# Side-chain swaps in a nanobody against PqqD

A phenylalanine on a helix, with acidic residues nearby and a stretch of strand alongside, marked the site examined on coenzyme PQQ synthesis protein D (PqqD) from Bacillaceae. All structures and effects described here were computed, and none was measured.

Target sequence: MKMLSVDKLSMETTIVQSPGNIISDMDGETVMISIDNGKYYNLGTIGGHIWKSIKIPITINKLISKLTSEFDVEISECQQEVIPFLEQLLNENIIKIEKGL

Starting nanobody (VHH): EVQLVESGGGLVQAGGSLRLFCAASGFPFRNYIFAWLRQAPGKRREWVADISIGGSTNYADSVKDRFTISRDNAKNTVSLQMNSLKPEDTAIYFCARVLGIIVTDGGEPVLSARYWGQGTQVTVSS

Predicted starting complex, target first:
Amino acid sequence: MKMLSVDKLSMETTIVQSPGNIISDMDGETVMISIDNGKYYNLGTIGGHIWKSIKIPITINKLISKLTSEFDVEISECQQEVIPFLEQLLNENIIKIEKGL
Amino acid sequence: EVQLVESGGGLVQAGGSLRLFCAASGFPFRNYIFAWLRQAPGKRREWVADISIGGSTNYADSVKDRFTISRDNAKNTVSLQMNSLKPEDTAIYFCARVLGIIVTDGGEPVLSARYWGQGTQVTVSS
């Protein structure tokens, strides 16, 4: 199991999908193929909802609020699970940080 | 409260079998991927097997064709059937709840897991 640094994302950070990935819904799981990375990703159900929610730029705090509402989970549990997941996706360049003005 | 409780470990002779169970509570079980990990004395925790929401399975090469992961959404349980056990299978086995996985070309998956149980000891004697 590989752990990545958590210090690079904050609740005010805006994130969005990177283009060019192939998406398929397989039995309620979101499956993604990145030709550029040569990798397959199974985002699961919750990861798939995250992916769909970041089609348009969104801050991490708004994403967390949306997920806690949809899945009836506590905010702290959501933060502890979701932030490392987003950092993995960022390190794979399949999501990106959106710079504001 | 998220809880994962492993059971079914014990002492077994080489060539024997054990079945591990993972009882999950406090979350919507059917929304998650699950994995079994193990940690032998003095070694890093290693991935053993995982099972997707739709039931697709993956196994480490060292356990392939000997171990079977399964899930029961009605009972909120994950199981690991371990056959033809070897002394090198001796480890503490952990059940992990996984949000998503990155599967590389034929390599060990990268798991984003924040919740696992306290583990169950499996000891295989020669």
């Amino acid at each position: 199991m590989k752990m990545l640094s958590v210090d690079k994302l904050s609740m005010e950070t805006t994130i969005v999908q990177s283009p060019g990935n192939i998406i398929s819904d397989m039995d309620g799981e979101t499956v993604m193929i990145s030709i550029d990375n040569g990798k397959y990703y199974n985002l699961g159900t919750i990861g798939g909802h995250i992916w769909k929610s970041i089609k348009i730029p969104i801050t991490i705090n708004k994403l967390i609020s949306k997920l806690t509402s949809e899945f009836d989970v506590e905010i702290s549990e959501c933060q502890q699970e979701v932030i490392p997941f987003l950092e993995q996706l960022l390190n794979e360049n399949i999501i990106k940080i959106e710079k504001g003005l | 409260e998220v809880q994962l409780v492993e059971s079914g470990g014990g002492l077994v002779q080489a060539g024997g079998s054990l079945r591990l169970f993972c009882a999950a509570s406090g979350f919507p079980f059917r929304n998650y991927i699950f994995a079994w990990l193990r940690q032998a004395p003095g070694k890093r925790r290693e991935w053993v097997a995982d099972i997707s929401i739709g039931g697709s399975t993956n196994y480490a090469d060292s356990v392939k064709d000997r171990f079977t992961i399964s899930r029961d959404n009605a009972k909120n349980t994950v199981s690991l059937q371990m056959n033809s056990l070897k002394p090198e299978d001796t480890a503490i086995y952990f059940c992990a709840r996984v949000l998503g996985i990155i599967v590389t070309d034929g390599g060990e998956p990268v798991l984003s897991a924040r919740y696992w149980g306290q583990g169950t000891q499996v000891t295989v004697s020669s």

Each round altered the template, meaning the best design so far. Residues were numbered sequentially along each chain, without an antibody numbering scheme.

## CDR3 and CDR1 along the strand and helices

In the first round, the T104D swap left the binder's predicted affinity essentially unaltered. The starting design could not be placed reliably on the target. In the variant, Asp104 of CDR3 lay against target Lys39, but this pairing of opposite charges brought no clear advantage, and the swap was not kept.

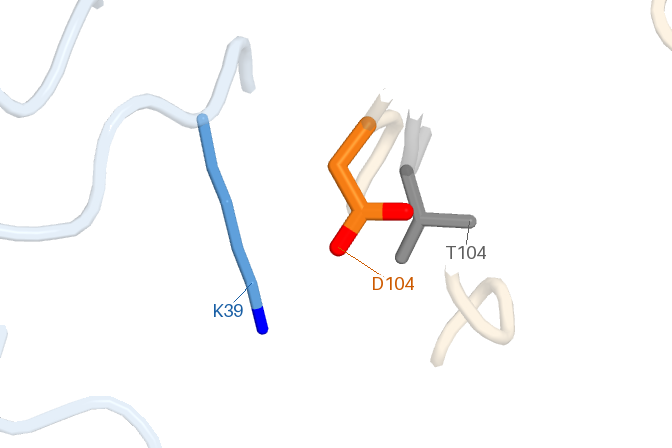
T104D beside target Lys39, with the old side chain in gray, the new one in orange and the target residue in blue. Only one of the repeated predictions is pictured each time, with dashes for its possible hydrogen bonds; a bond that most other predictions lack is treated as absent in the text.

With N31Y, V103T and S112V included, the binder was predicted to outbind the template by a wide margin. It now adopted a defined pose, with the ring of CDR1 Tyr31 against target Thr45, Ile46 and Phe71. In CDR3, Thr103 made a backbone-to-backbone hydrogen bond with target Tyr40, and Val112 met target Phe85. Added nonpolar burial plausibly helped, although no single swap could be credited. All three were carried forward.

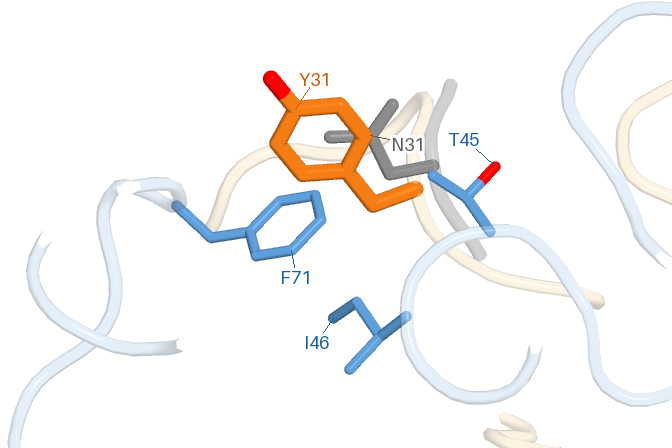
N31Y with target Thr45, Ile46 and Phe71.

Placed in this template, V110T appeared favorable to modelled binding and was retained. Neither valine nor threonine at this CDR3 position touched the target consistently, so the contacts did not explain the gain.

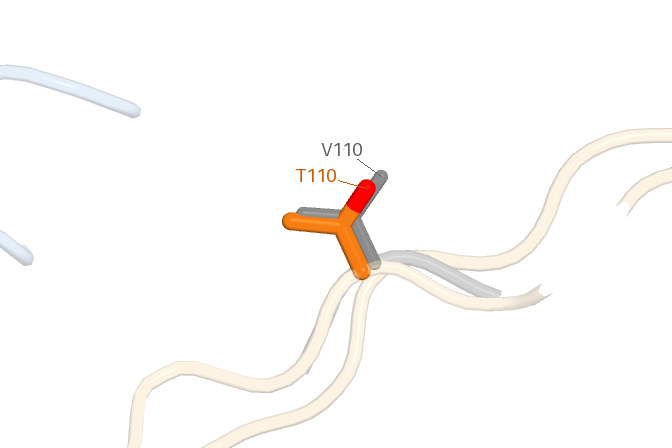
V110T, with no target residue near enough to be drawn.

Within CDR3, the combination of G100H, I101T and T103N decreased predicted affinity and was dropped. His100 reached target Leu43 and Phe85 and hydrogen-bonded to Gln88, whereas glycine had only grazed Asn42. The backbone bonds from binder positions 101 and 103 survived, but Val112 lost its contact with target Phe85, suggesting that the histidine competed for the same surface.

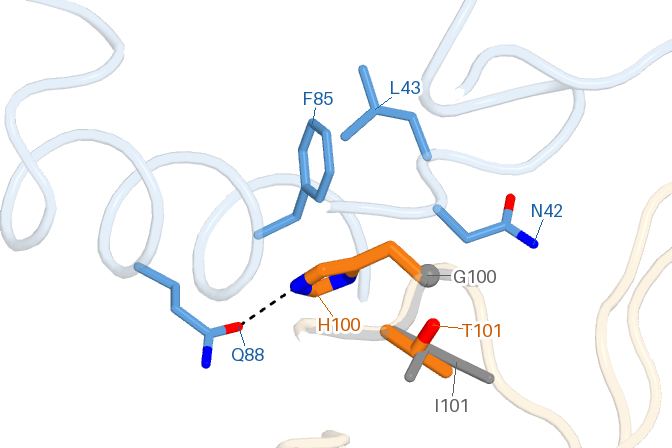
G100H and I101T with target Asn42, Leu43, Phe85 and Gln88.

## Around target Glu29 and Asn42

Carrying I53L, the binder was expected to fall far short of the template. Both residues at this CDR2 position bonded through the backbone to target Glu29 and rested against Glu29 and Thr45, but only isoleucine also covered Gly44. Its branch close to the backbone probably fitted the shallow surface over that glycine better. Isoleucine stayed.

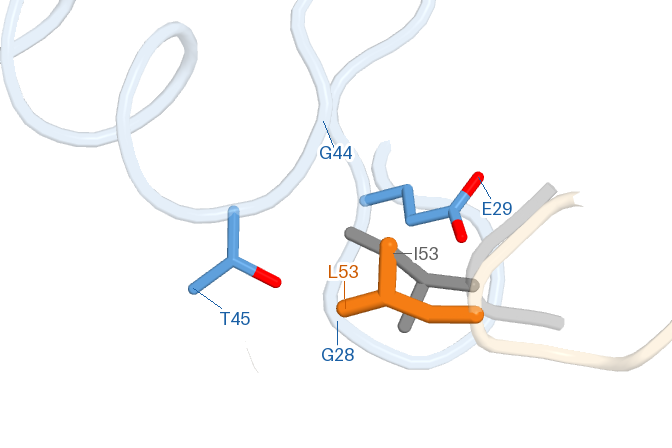
I53L with target Gly28, Glu29, Gly44 and Thr45.

Introduced together, S52Y, I101H and T104Y seemed strongly unfavorable to predicted binding and were discarded. In the template, binder Ser52 hydrogen-bonded to target Glu29, Ile101 paired its backbone with target Asn42, and Thr104 touched target Lys39. The variant had no dependable pose. Crowding by the larger rings was a possible cause, but the three effects could not be separated.

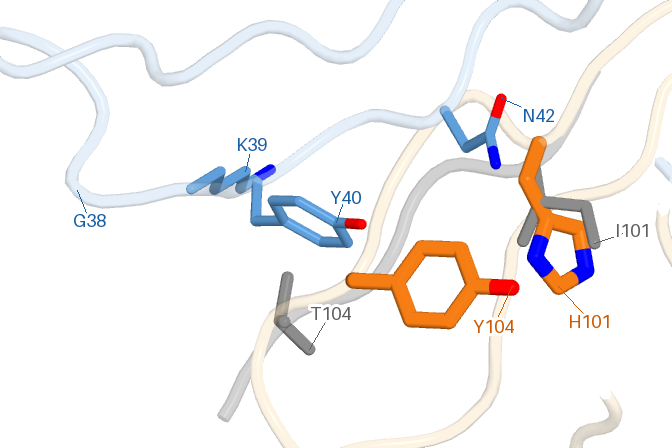
I101H and T104Y with target Gly38, Lys39, Tyr40 and Asn42.

The next round combined Y31A, S52Y and I53L, which sharply decreased computed affinity. The binder again lacked a settled position. Alanine removed the ring that had covered target Thr45, Ile46 and Phe71, while tyrosine replaced the small serine bonded to target Glu29. Because I53L had been very costly alone, the share of the other two remained unknown. None was kept.

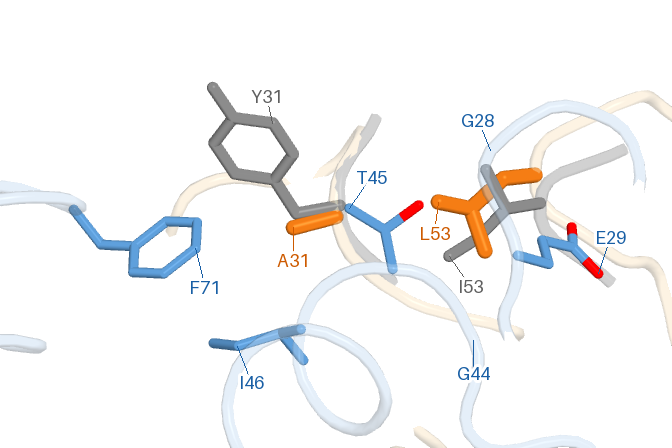
I53L and Y31A with target Glu29, Gly44, Thr45, Ile46 and Phe71.

With I33V alone, the binder was predicted to underperform the template severely. Ile33 of CDR1 had leaned on target Asn42, and shortening it by one carbon left the whole pose uncertain. The extra carbon may have filled a snug space at the interface or supported the neighboring loops. The template was unchanged.

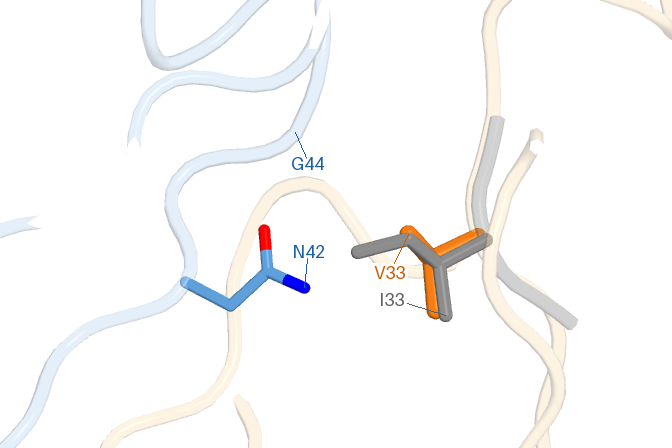
I33V with target Asn42 and Gly44.

## The CDR3 loop and its surroundings

T103D appeared inconsequential for predicted binding and was not adopted. Asp103 preserved the backbone bond with target Tyr40, an interaction that needs no particular side chain. Elsewhere, binder Ile102 and Thr104 lost touch with target Lys39, while binder Tyr115 gained a contact with target Glu81.

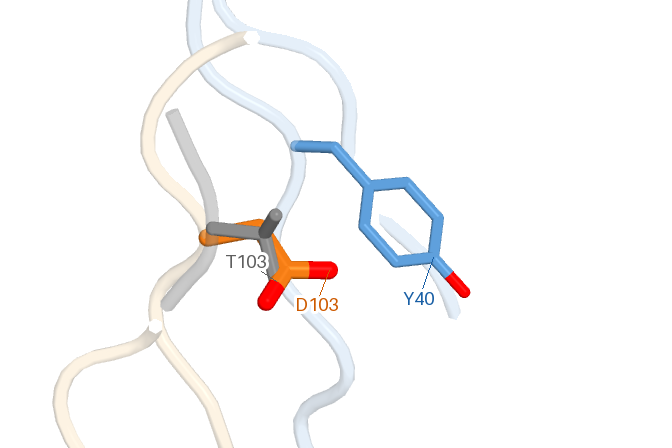
T103D with target Tyr40.

Within the same loop, L99V greatly decreased modelled affinity. Leu99 had spanned target Ile46, Glu81 and Phe85, whereas valine no longer reached Ile46. A new contact between binder Tyr115 and target Glu81 did not compensate. This largely hydrophobic patch between helices apparently required a longer side chain, and leucine remained.

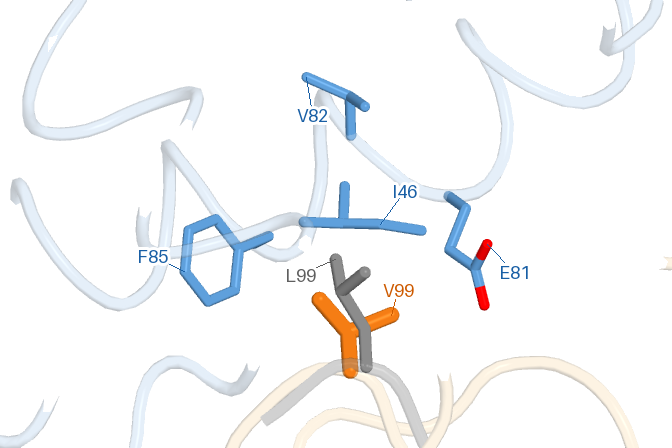
L99V with target Ile46, Glu81, Val82 and Phe85.

Once D105P was included, the binder was expected to outbind the template, and it took the template's place. Aspartate had made no lasting contact, proline only brushed target Gly38, and binder Thr104 drew back from target Lys39. These contacts hardly explained the gain, though proline restricts the backbone and may have steadied the loop.

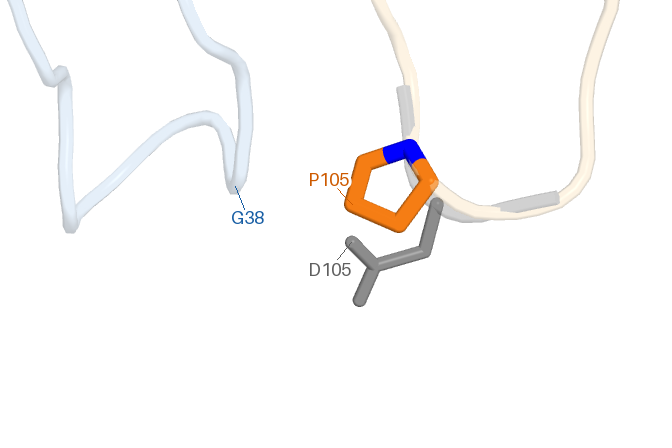
D105P with target Gly38.

At the adjacent position, G106D seemed unfavorable to computed binding and was set aside. Neither residue engaged the target consistently, and binder Thor104 regained its contact with target Lys39. The contacts offered no reason for the decline.

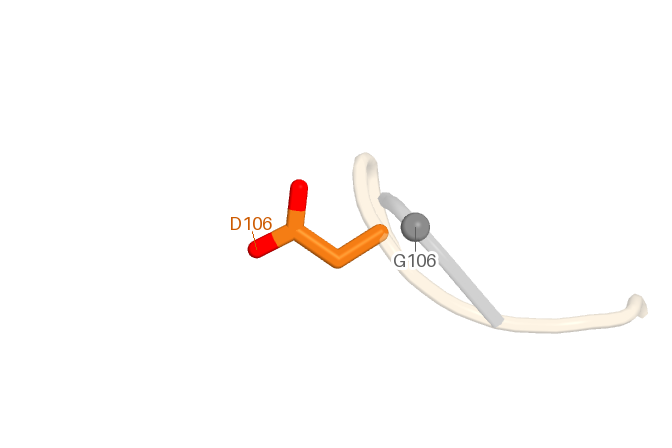
G106D, with no target residue close enough to be shown.

## The helical patch and the edges of the site

Together, P28T, T104D and G106D increased predicted affinity, and all three entered the template. In CDR1, Pro28 had merely skimmed target Phe71, whereas Thr28 hydrogen-bonded to target Asp72. Binder Asp104 also sat more fully against target Lys39 than threonine had. T104D had been neutral in the starting design and G106D detrimental alone, which made the new hydrogen bond a plausible contributor, but P28T was never tested by itself.

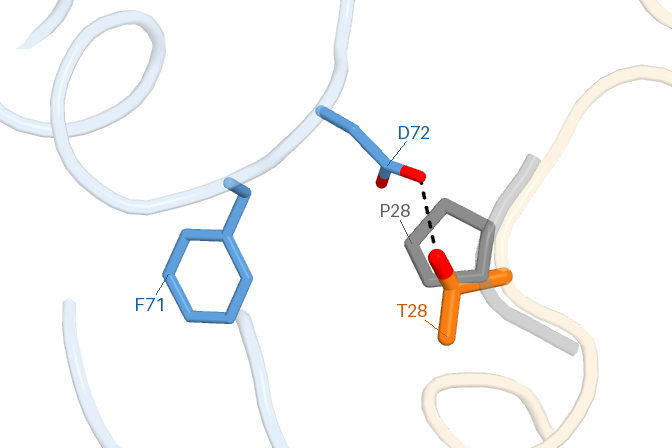
P28T with target Phe71 and Asp72.

Bearing I33D, L99F and I102Y, the binder was predicted to trail the template by a large margin, and the set was rejected. No reliable pose remained. The swaps put a charge where binder Ile33 had met target Asn42, enlarged Leu99, and replaced Ile102, which had rested on target Lys39, Tyr41 and Gln88. The earlier sensitivity of position 33 made aspartate a suspect, without isolating it.

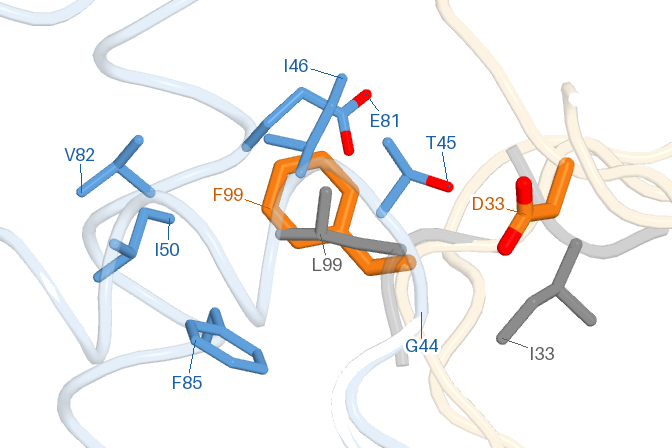
L99F and I33D with target Gly44, Ile46, Ile50, Glu81 and Phe85.

On its own, L99F seemed to make little difference to modelled binding. Phenylalanine kept leucine's contacts and added target Gly47, Ile50 and Val82, while binder Tyr115 gained target Glu81. However, binder Thr28 lost its bond to target Asp72, and binder Arg114 left target Pro84. Fuller packing was perhaps offset by these losses at the edges. Leucine was kept.

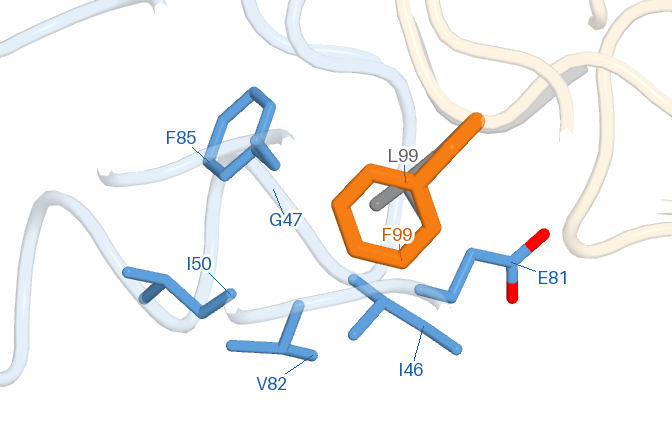
L99F with target Ile46, Gly47, Ile50, Glu81, Val82 and Phe85.

Within CDR2, G54Q did not appreciably alter predicted affinity. Glutamine maintained glycine's backbone bond to target Glu29, lay against that residue and added a hydrogen bond to the backbone of target Asp27. The cost of ordering and desolvating a flexible polar side chain may have cancelled the benefit. The swap was not carried forward.

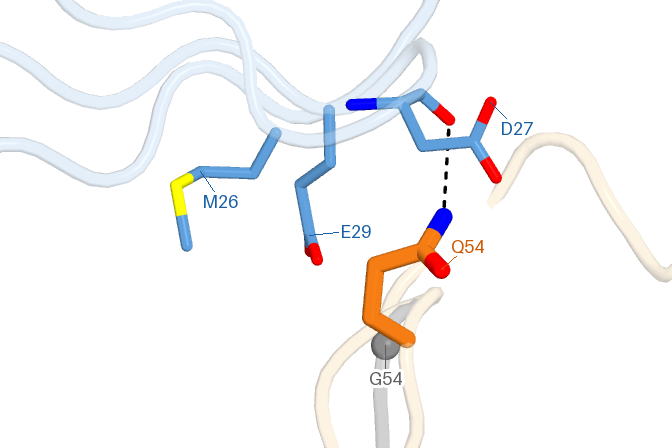
G54Q with target Met26, Asp27 and Glu29.

With R97Y, T103F and Y115N in CDR3, the binder was expected to underperform the template, which was retained. Arg97 had formed salt bridges with target Glu77 and Glu81, whereas tyrosine offered only a hydrogen bond to Glu81. Asn115 gave up tyrosine's contacts with target Glu77 and Gln80, while Phe103 kept the backbone bond to target Tyr40. Other contacts shifted too, with binder Tyr32 gaining target Glu81 and binder Tyr31 losing target Thr45. Poorer pairing with the acidic helix was a likely but untested explanation.

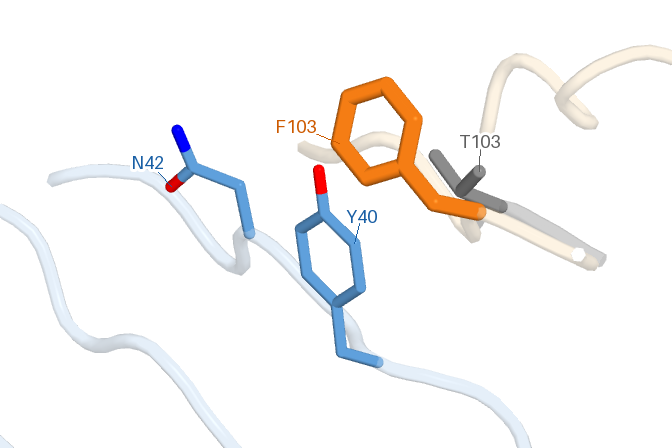
T103F with target Tyr40 and Asn42.

## The whole interface

The best design came from the thirteenth round and was predicted to bind far better than the start. It carried P28T, N31Y, V103T, T104D, D105P, G106D, V110T and S112V.

Final sequence: EVQLVESGGGLVQAGGSLRLFCAASGFTFRYYIFAWLRQAPGKRREWVADISIGGSTNYADSVKDRFTISRDNAKNTVSLQMNSLKPEDTAIYFCARVLGIITDPDGEPTLVARYWGQGTQVTVSS

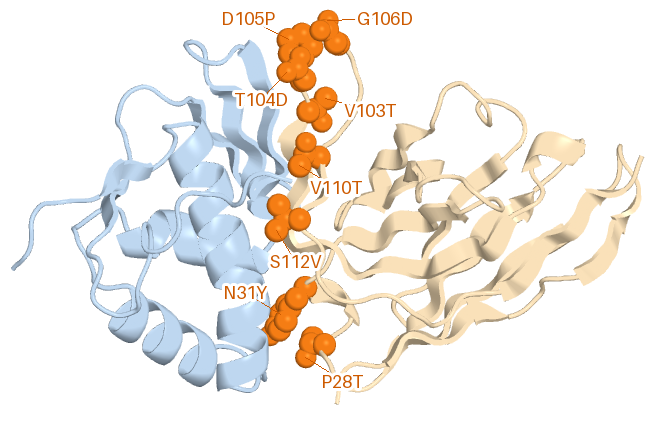
The final complex, with the target in pale blue, the binder in pale orange and side chains that differ from the start as orange spheres.

The predictions favored a binder whose CDR3 backbone, at positions 101 and 103, paired with target Asn42 and Tyr40, with threonine or aspartate serving about equally at 103. Over target Ile46 and Phe85, they favored leucine or phenylalanine at binder position 99, accompanied by aromatic Tyr31 and nonpolar Val112. Isoleucine was preferred at binder positions 33 and 53. In the best design, the target's acids met polar or basic binder partners: Ser52 for Glu29, Thr28 for Asp72, and Arg97 for Glu77 and Glu81. Binder Pro105 and Thr110 helped despite little or no contact.

The predictions disfavored shortening binder residues 33 or 99 and moving the branch at 53. Less certainly, since these swaps came in groups, they disfavored bulk at 52 or 100 and the loss of Tyr31, Arg97 or Tyr115. Extra contacts alone, as at positions 54 and 99, did not raise predicted affinity.